# Reading an antibody interface against a DUF5615 protein

The starting design is an antibody Fv, modelled against a DUF5615 domain-containing protein from the Bacteroidota/Chlorobiota group.

Target: MRILLDECVTKRLKSALEGLEVLTVAEMKWNGVKNGKLLALCEENSFDILLTIDKNIVNQQNIEKFNISIVVFNSSSSKLEELEVFIPAFKANLNHFEKRIAYVIDKQDIQKKI

Starting design: VH: QVQLQESGPGLVKPSETLSLTCTVSGFSVTDSESHWVRQAPGKGLEWLGVIEPSGLTEYNTPFTSRLTISVDTSKNQFSLKLSSVTAADTAVYYCAREEDDVLEHWGQGTLVTVSS VL: EIVLTQSPDFQSVTPKEKVTITCRASQSVKDYLHWYQQKPDQSPKLLIKHASQSVSGIPSRFSGSGSGTDFTLTINSLEAEDAATYYCQQSKSYPDTFGQGTKLEIK

Here is the predicted structure of the unmutated complex.
């Protein structure tokens, strides 16, 4: 399971995702790459999940064109302690995220967005 | 070879803004997290804050209203500004580069004295 | 905020002895606990990363152990040049925090 943390997500979230292969936009040297190009790069590099807090990605792109799962934490903050609230639900559903689909996690609740 | 060097005024008057710059070489400021840490004379190390390659910043709680960390990618530098200083802000200020989730590379430190 | 408490604050030691310094975290930091050495008028120097991982260029007499909340730095066969102040630091959660320091002096 390869997870990309979007640029808006702190690297420190990796500490809550131990046991998974987690990479950042900076580690991939993809700084400044947004939306459609980012999704294409994720697919080309065999990422399974793009993890973000940018809810606009769901509305801006034809998600079904890309072989990746998009998971959005519905957070108004990029602070680590606020993002950690979403981790239990994210981990509990790791085997249920389908490719070409976006999901929005609202604390403990998950909404599928097509 | 990775190197970091702090620069800035050694003396700052109370209520003014302390401004420091860290010049880095051997890596790009866009490749890793950049930290500021300080140490008051005879005291321990105090973490001030970080700027991540994305521009995302985190500051230690006592400093959230007074501290700004920024980066200048064209000069390969990152900076600290601490407003409304008092004598309690007298310290040696270190810049440091995070590698492998640790502060592996440190500057030599610069003493800043806050005095009339 | 995660508070790190070191013990002892100060220790006067004889060369060749084994020295143990402890660091206790107020909540689990898993293995995101690191050790630094600082000599007078110098910047801190990384000794041990991630609780127990060695650092290139650091003498093998330095070792670390522990996980969660209780951590130990061990110096096997102390040398005169090891007189310094030692700090633990956690990087699990912002704000990063340091222990208050342990000063080692040579008898």
């Amino acid at each position: 399971m390869r997870i990309l943390l979007d640029e808006c997500v702190t690297k420190r979230l990796k500490s809550a995702l131990e046991g998974l292969e987690v990479l950042t936009v900076a580690e991939m040297k993809w700084n400044g790459v947004k939306n459609g190009k980012l999704l294409a790069l994720c697919e080309e590099n065999s990422f399974d999940i793009l993890l973000t807090i940018d809810k606009n990605i769901v509305n801006q792109q034809n998600i079904e064109k890309f072989n990746i799962s998009i998971v959005v934490f519905n957070s108004s903050s990029s602070k680590l302690e606020e993002l950690e609230v979403f981790i239990p639900a994210f981990k509990a559903n790791l085997n249920h995220f389908e490719k070409r689909i976006a999901y929005v996690i609202d604390k403990q609740d998950i909404q599928k967005k097509i | 070879q990775v190197q970091l060097q702090e620069s800035g005024p050694g003396l700052v008057k109370p209520s003014e803004t302390l401004s420091l710059t860290c010049t880095v070489s051997g890596f790009s400021v866009t490749d890793s997290e950049s930290h500021w840490v300080r140490q008051a004379p005879g005291k321990g190390l105090e973490w001030l804050g970080v700027i991540e390659p994305s521009g995302l910043t985190e500051y230690n709680t006592p400093f959230t209203s007074r501290l700004t960390i920024s980066v200048d990618t064209s000069k390969n530098q990152f900076s600290l500004k601490l407003s409304s200083v008092t004598a309690a802000d007298t310290a040696v200020y270190y810049c440091a580069r995070e590698e492998d989730d640790v502060l592996e590379h440190w500057g030599q430190g610069t003493l800043v004295t806050v005095s009339s | 905020e995660i508070v790190l408490t070191q013990s002892p604050d100060f220790q006067s030691v004889t060369p060749k002895e084994k020295v143990t310094i402890t660091c206790r975290a107020s909540q689990s930091v898993k293995d995101y606990l690191h050790w630094y050495q600082q000599k007078p008028d110098q910047s801190p120097k990384l000794l041990i990363k991630h609780a127990s991982q060695s650092v290139s260029g650091i003498p093998s007499r330095f070792s670390g152990s522990g996980s969660g909340t209780d951590f130990t730095l061990t110096i096997n066969s102390l040398e005169a040049e090891d007189a310094a102040t030692y700090y633990c630091q956690q990087s699990k959660s912002y704000p990063d925090t340091f222990g208050q320091g342990t000063k080692l002096e040579i008898k």

The Fv sits over a helical stretch of the target. Acidic VH Glu33, Glu98 and Asp101 pair with target Lys11, while VH Glu98 and VL Asp96 pair with target Arg12. VL Tyr94 rests against that arginine, and VL Tyr32 covers target Ser15 and Glu18. Nearby, CDR-H2 meets target loop residues Glu7 and Thr10.

Antibody residues are marked VH or VL and numbered sequentially along each chain. All structures and outcomes here are computed, not measured. Each design modifies the best so far, called the incumbent.

## 1. VL position 91

Problem: In CDR-L3, VL Ser91 hydrogen-bonds to target Arg12 through its backbone. What does VL p.Ser91Glu do?

Solution: It is predicted to diminish binding, so the start remains the incumbent. No reliable pose emerges to show why an extra acid near the arginine fails to help.

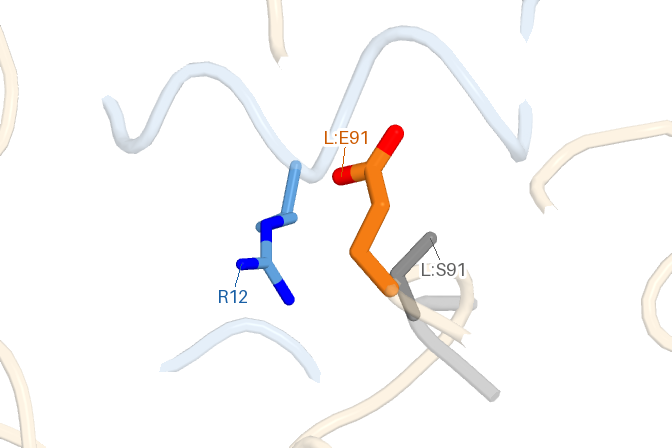
VL p.Ser91Glu beside target Arg12, with the old side chain gray, the new one orange and the target blue. In every panel, a dashed line is a polar contact in that particular model; a bond that most other predictions lack is treated as absent in the text.

## 2. VH position 101

Problem: In CDR-H3, VH Asp101 forms a salt bridge with target Lys11. How does VH p.Asp101Phe fare?

Solution: This design is expected to be a far stronger binder and becomes the incumbent. The ring lies against target Arg12 and Lys14. Covering their long hydrocarbon stems probably outweighs losing two salt bridges to Lys11, from VH positions 101 and 98.

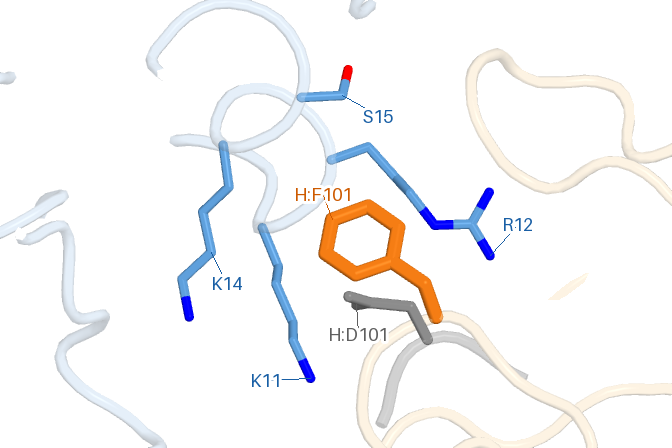
VH p.Asp101Phe with target Lys11, Arg12, Lys14 and Ser15.

## 3. VH positions 33 and 58, VL position 96

Problem: VH Glu33, VH Glu58 and VL Asp96 pair with target Lys11, Lys79 and Arg12, respectively. What follows from VH p.Glu33Asp, VH p.Glu58Gln and VL p.Asp96Trp?

Solution: The trio is expected to reduce affinity sharply and is dropped. The complex cannot be modelled with confidence. Removing two charges or adding a bulky ring could be responsible.

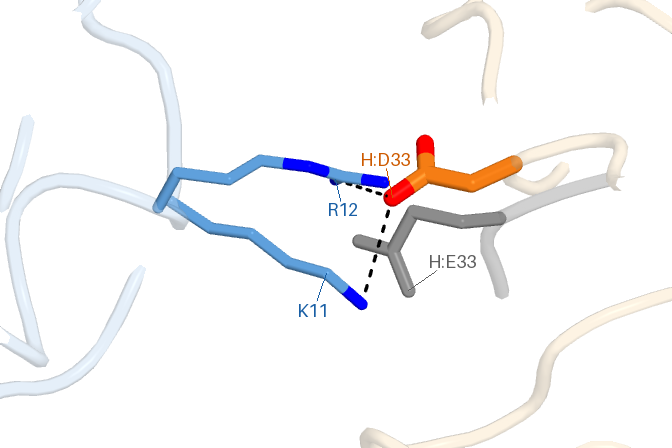
VH p.Glu33Asp near target Lys11 and Arg12.

## 4. VH positions 33 and 54, VL position 32

Problem: VH Glu33 pairs with target Lys11, and VH Ser54 contacts target Glu7. In CDR-L1, VL Tyr32 covers target Ser15 and hydrogen-bonds to Glu18. What about VH p.Glu33Asp, VH p.Ser54Gly and VL p.Tyr32Asp?

Solution: A weaker binder is expected, and the incumbent stays. VH Asp33 keeps the salt bridge, but VH Gly54 only grazes target Glu7, VL Asp32 finds no lasting partner, and VL Lys30 loses its hydrogen bond to target Ser15. These losses seem to outweigh contacts gained by VH Leu56 and Glu98.

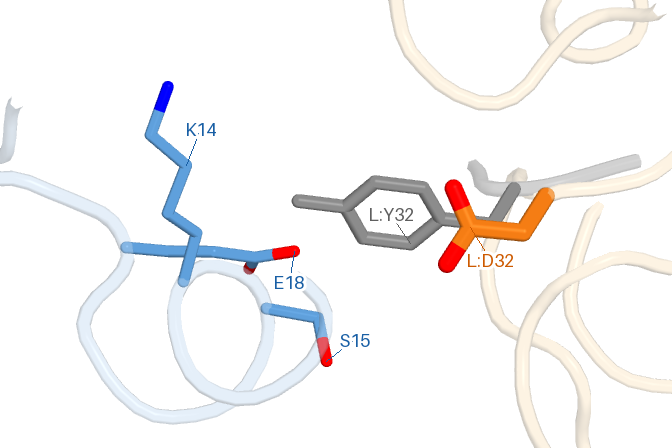
VL p.Tyr32Asp with target Lys14, Ser15 and Glu18.

## 5. VH position 101

Problem: VH Phe101 leans on target Arg12 and Lys14, both positively charged. Does VH p.Phe101Glu suit them?

Solution: The mutation is predicted to diminish binding, so phenylalanine stays. Glutamate forms salt bridges with target Lys11 and Lys14 but also approaches the target's acidic Glu27. Repulsion and the missing ring likely cost more than the bridges return.

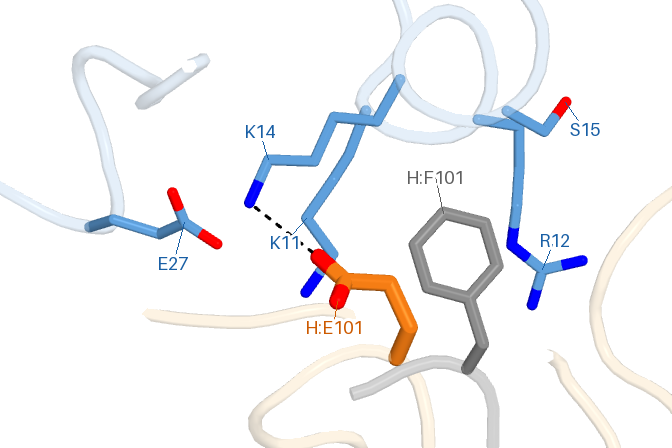
VH p.Phe101Glu among target Lys11, Arg12, Lys14 and Glu27.

## 6. VH position 100, VL positions 31 and 91

Problem: VH Asp100 brushes target Lys11, VL Asp31 sits near the like-charged target Glu18, and the VL Ser91 backbone bonds to target Arg12. What do VH p.Asp100Glu, VL p.Asp31Asn and VL p.Ser91Leu do together?

Solution: They are expected to enhance affinity, and all three enter the incumbent. VL Leu91 keeps the backbone bond and adds packing against target Arg12, while neutral VL Asn31 removes a likely repulsion. Either could offset VH Glu100 sitting near target Glu27, though no mutation is tested alone.

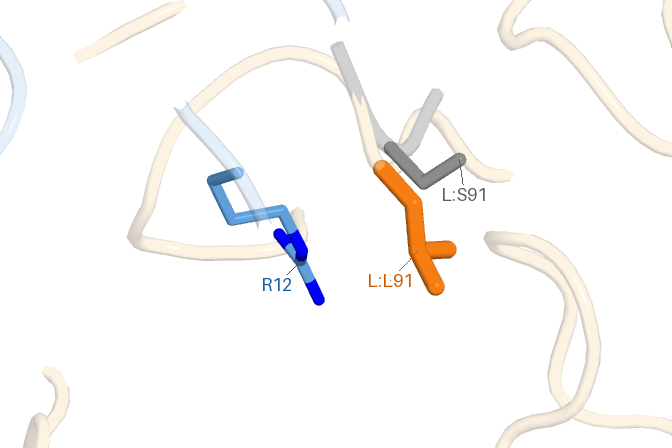
VL p.Ser91Leu beside target Arg12.

## 7. VH positions 52 and 54, VL position 30

Problem: VH Glu52 hydrogen-bonds to target Thr10 and the Lys11 backbone. VH Ser54 touches target Glu7, and VL Lys30 bonds to the backbone of target Ser15. How do VH p.Glu52Arg, VH p.Ser54Lys and VL p.Lys30Arg fare?

Solution: The result is expected to be a much weaker binder and is set aside. Its placement is uncertain, but added positive charge near target Lys11 is a plausible liability.

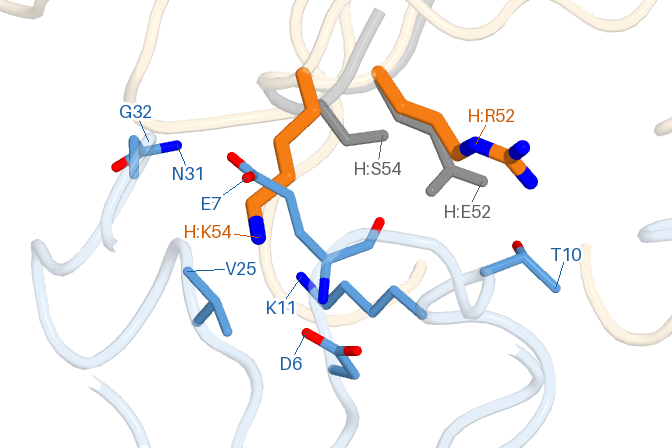
VH p.Glu52Arg and p.Ser54Lys, overlaid on the earlier design's pose, near target Glu7, Thr10 and Lys11.

## 8. VH position 101, VL positions 93 and 96

Problem: VH Phe101 now contacts target Lys11, Arg12 and Lys14. VL Ser93 skims target Arg12 and Leu80, and VL Asp96 pairs with that arginine. What comes of VH p.Phe101His, VL p.Ser93Phe and VL p.Asp96Ile?

Solution: Together they are predicted to diminish binding greatly, and the incumbent holds. The more polar histidine ring may contribute, but with three mutations and no dependable pose, the cause stays open.

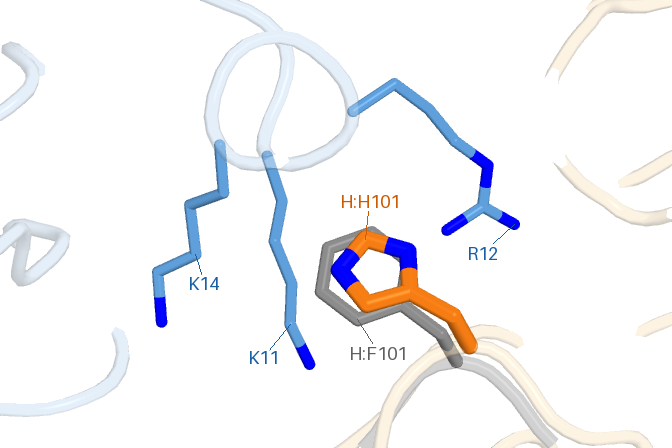
VH p.Phe101His with target Lys11, Arg12 and Lys14.

## 9. VL position 96

Problem: In CDR-L3, VL Asp96 makes a salt bridge to target Arg12. What does VL p.Asp96Ser do alone?

Solution: It is predicted to boost binding and joins the incumbent. Serine makes no steady target contact, but its neighbours adjust. VL Tyr94 gains a hydrogen bond to target Arg12, while VH Glu33 packs against target Lys11 and VH Glu98 regains its bridge there. VL Leu91 and VH Leu56 lose contacts. The small, neutral residue may allow a better overall arrangement.

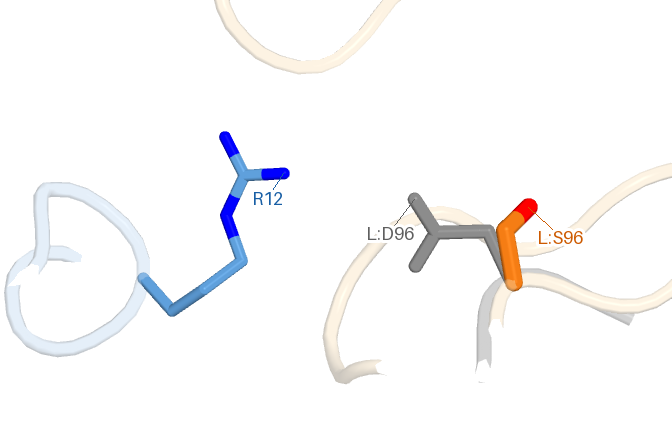
VL p.Asp96Ser beside target Arg12.

## 10. VH position 101

Problem: VH Phe101 lies across target Lys11, Arg12 and Lys14. What is the effect of VH p.Phe101Gln?

Solution: Glutamine is expected to reduce affinity steeply and is not kept. No trustworthy pose results, but a flexible, polar amide presumably replaces a broad nonpolar face poorly.

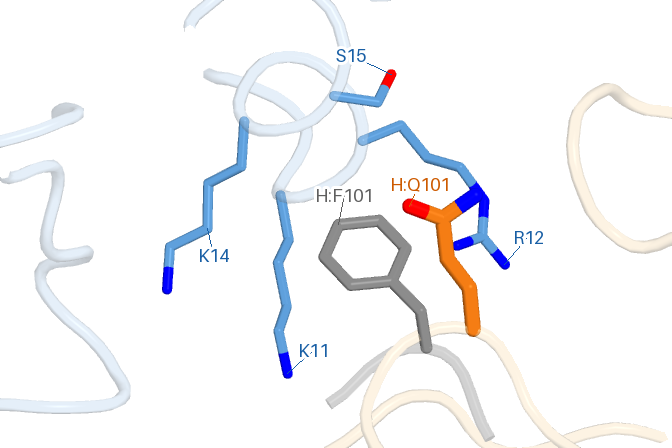
VH p.Phe101Gln with target Lys11, Arg12, Lys14 and Ser15.

## 11. VL position 32

Problem: VL Tyr32 rests on target Ser15 and Glu18, hydrogen-bonding to the latter. How does VL p.Tyr32Lys compare?

Solution: This design is expected to be a weaker binder, so tyrosine stays. Lysine forms a salt bridge with target Glu18 but gives up the ring's packing, which appears to matter more.

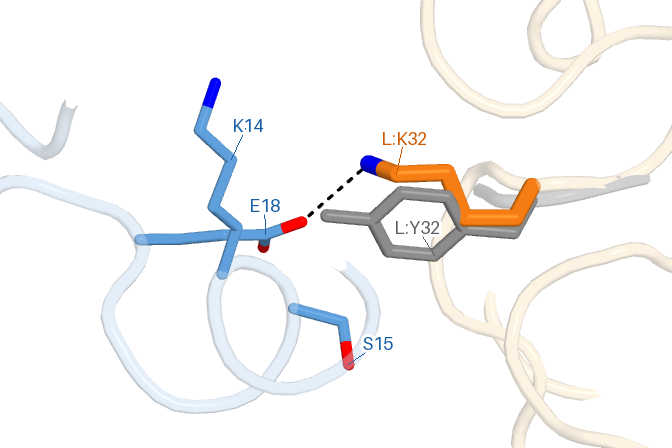
VL p.Tyr32Lys with target Lys14, Ser15 and Glu18.

## 12. VL positions 32, 93 and 94

Problem: VL Tyr32 covers target Ser15 and Glu18, VL Ser93 grazes target Arg12, Leu80 and Glu81, and VL Tyr94 packs and hydrogen-bonds with target Arg12. What happens with VL p.Tyr32Leu, p.Ser93Gln and p.Tyr94Asp?

Solution: The combination is predicted to diminish binding severely and is discarded. VL Leu32 hardly reaches target Ser15, VL Gln93 remains peripheral, and VL Asp94 forms a salt bridge with target Arg12. Losing both aromatic surfaces is the likely cost.

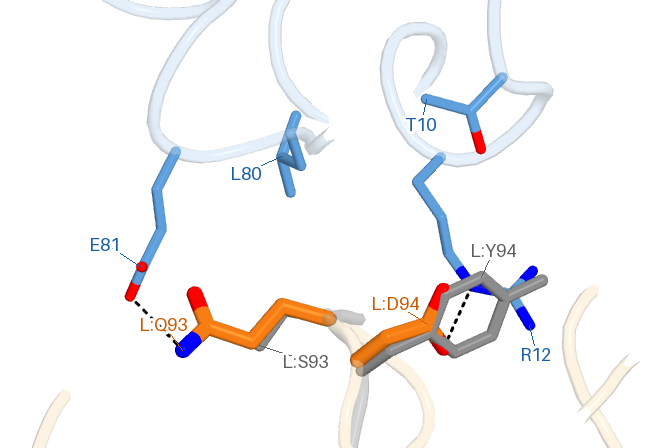
VL p.Tyr94Asp and p.Ser93Gln near target Thr10, Arg12, Leu80 and Glu81.

## 13. VL position 94

Problem: VL Tyr94 holds target Arg12 through packing and a hydrogen bond. What does VL p.Tyr94Arg change?

Solution: A far weaker binder is expected, leaving the incumbent in place. The new arginine still touches target Arg12, bringing two positive charges together. That target residue swaps its salt bridge from VH Glu98 to VH Glu58, and CDR-H2 packing shifts, suggesting that repulsion unsettles the wider interface.

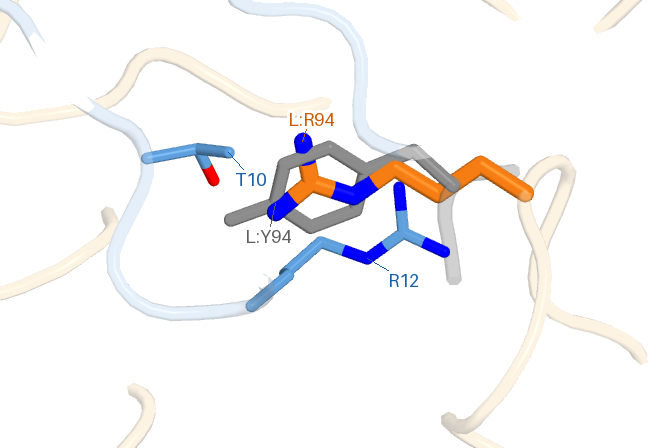
VL p.Tyr94Arg with target Thr10 and Arg12.

## 14. VL position 94

Problem: With VL Tyr94 still packed against and bonded to target Arg12, how does VL p.Tyr94Asp fare alone?

Solution: It is expected to reduce affinity, and tyrosine is retained. Aspartate both touches target Arg12 and forms a salt bridge with it, so the contacts do not readily explain the loss. A broad ring may simply cover arginine better.

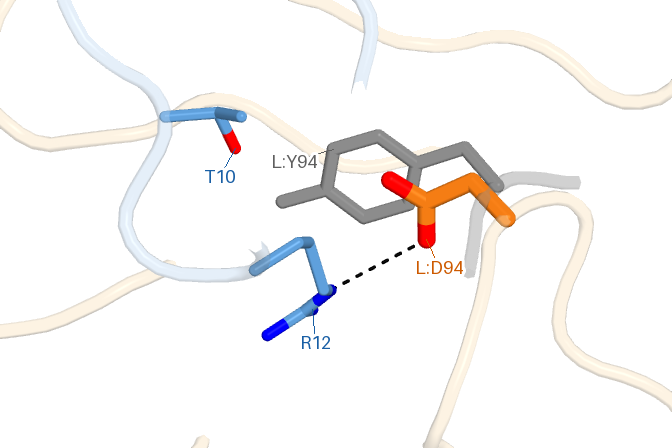
VL p.Tyr94Asp with target Thr10 and Arg12.

## 15. VH position 101

Problem: VH Phe101 spans target Lys11, Arg12 and Lys14. What follows from VH p.Phe101Ser?

Solution: Serine is predicted to diminish binding greatly, so the incumbent stands. The pose is unresolved, but serine is probably too small and polar to cover those side chains.

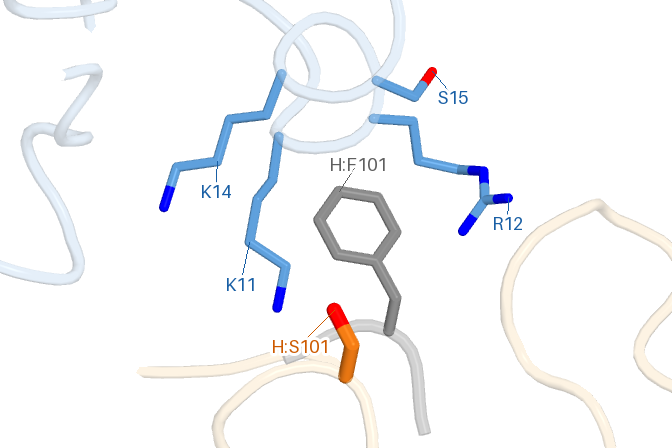
VH p.Phe101Ser with target Lys11, Arg12, Lys14 and Ser15.

## What this target wants

Design 9 ranks best overall and is expected to be a far stronger binder than the start. It carries VH p.Asp100Glu and p.Asp101Phe, with VL p.Asp31Asn, p.Ser91Leu and p.Asp96Ser.

Final design: VH: QVQLQESGPGLVKPSETLSLTCTVSGFSVTDSESHWVRQAPGKGLEWLGVIEPSGLTEYNTPFTSRLTISVDTSKNQFSLKLSSVTAADTAVYYCAREEEFVLEHWGQGTLVTVSS VL: EIVLTQSPDFQSVTPKEKVTITCRASQSVKNYLHWYQQKPDQSPKLLIKHASQSVSGIPSRFSGSGSGTDFTLTINSLEAEDAATYYCQQLKSYPSTFGQGTKLEIK

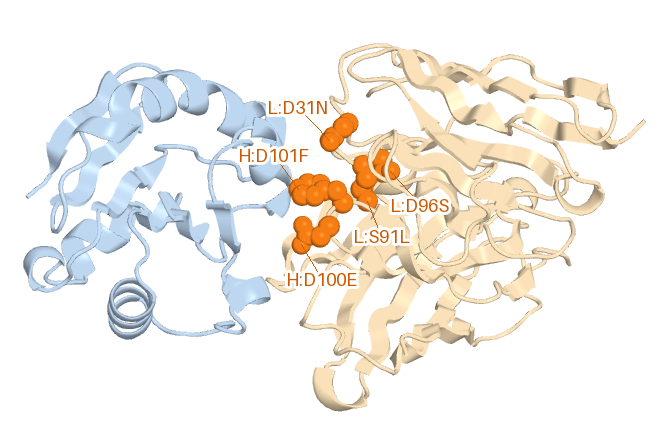
The final complex, with the target pale blue, the antibody pale orange and side chains that differ from the start as orange spheres.

The predictions favor three aromatic side chains along the target's helical stretch: VH Phe101 across target Lys11, Arg12 and Lys14, VL Tyr94 against target Arg12, and VL Tyr32 over target Ser15 and the adjoining loop's Glu18. At each position, the ring outranks a replacement that forms a salt bridge.

Polar contacts surround these rings in the best model, though none of the following is tested alone. VH Glu33 and Glu98 pair with target Lys11, and VH Glu98 also with target Arg12. VH Glu52 bonds to target Thr10, VH Asp31 pairs with target Lys29, and VL Lys92 with target Glu84.

At VL position 96, the predictions favor small, neutral serine over aspartate, while bulkier residues appear only in combinations that fare poorly. They disfavor positive charge at VL position 94, glutamate at VL position 91 and, most consistently, trading aromatic packing for a polar or charged side chain.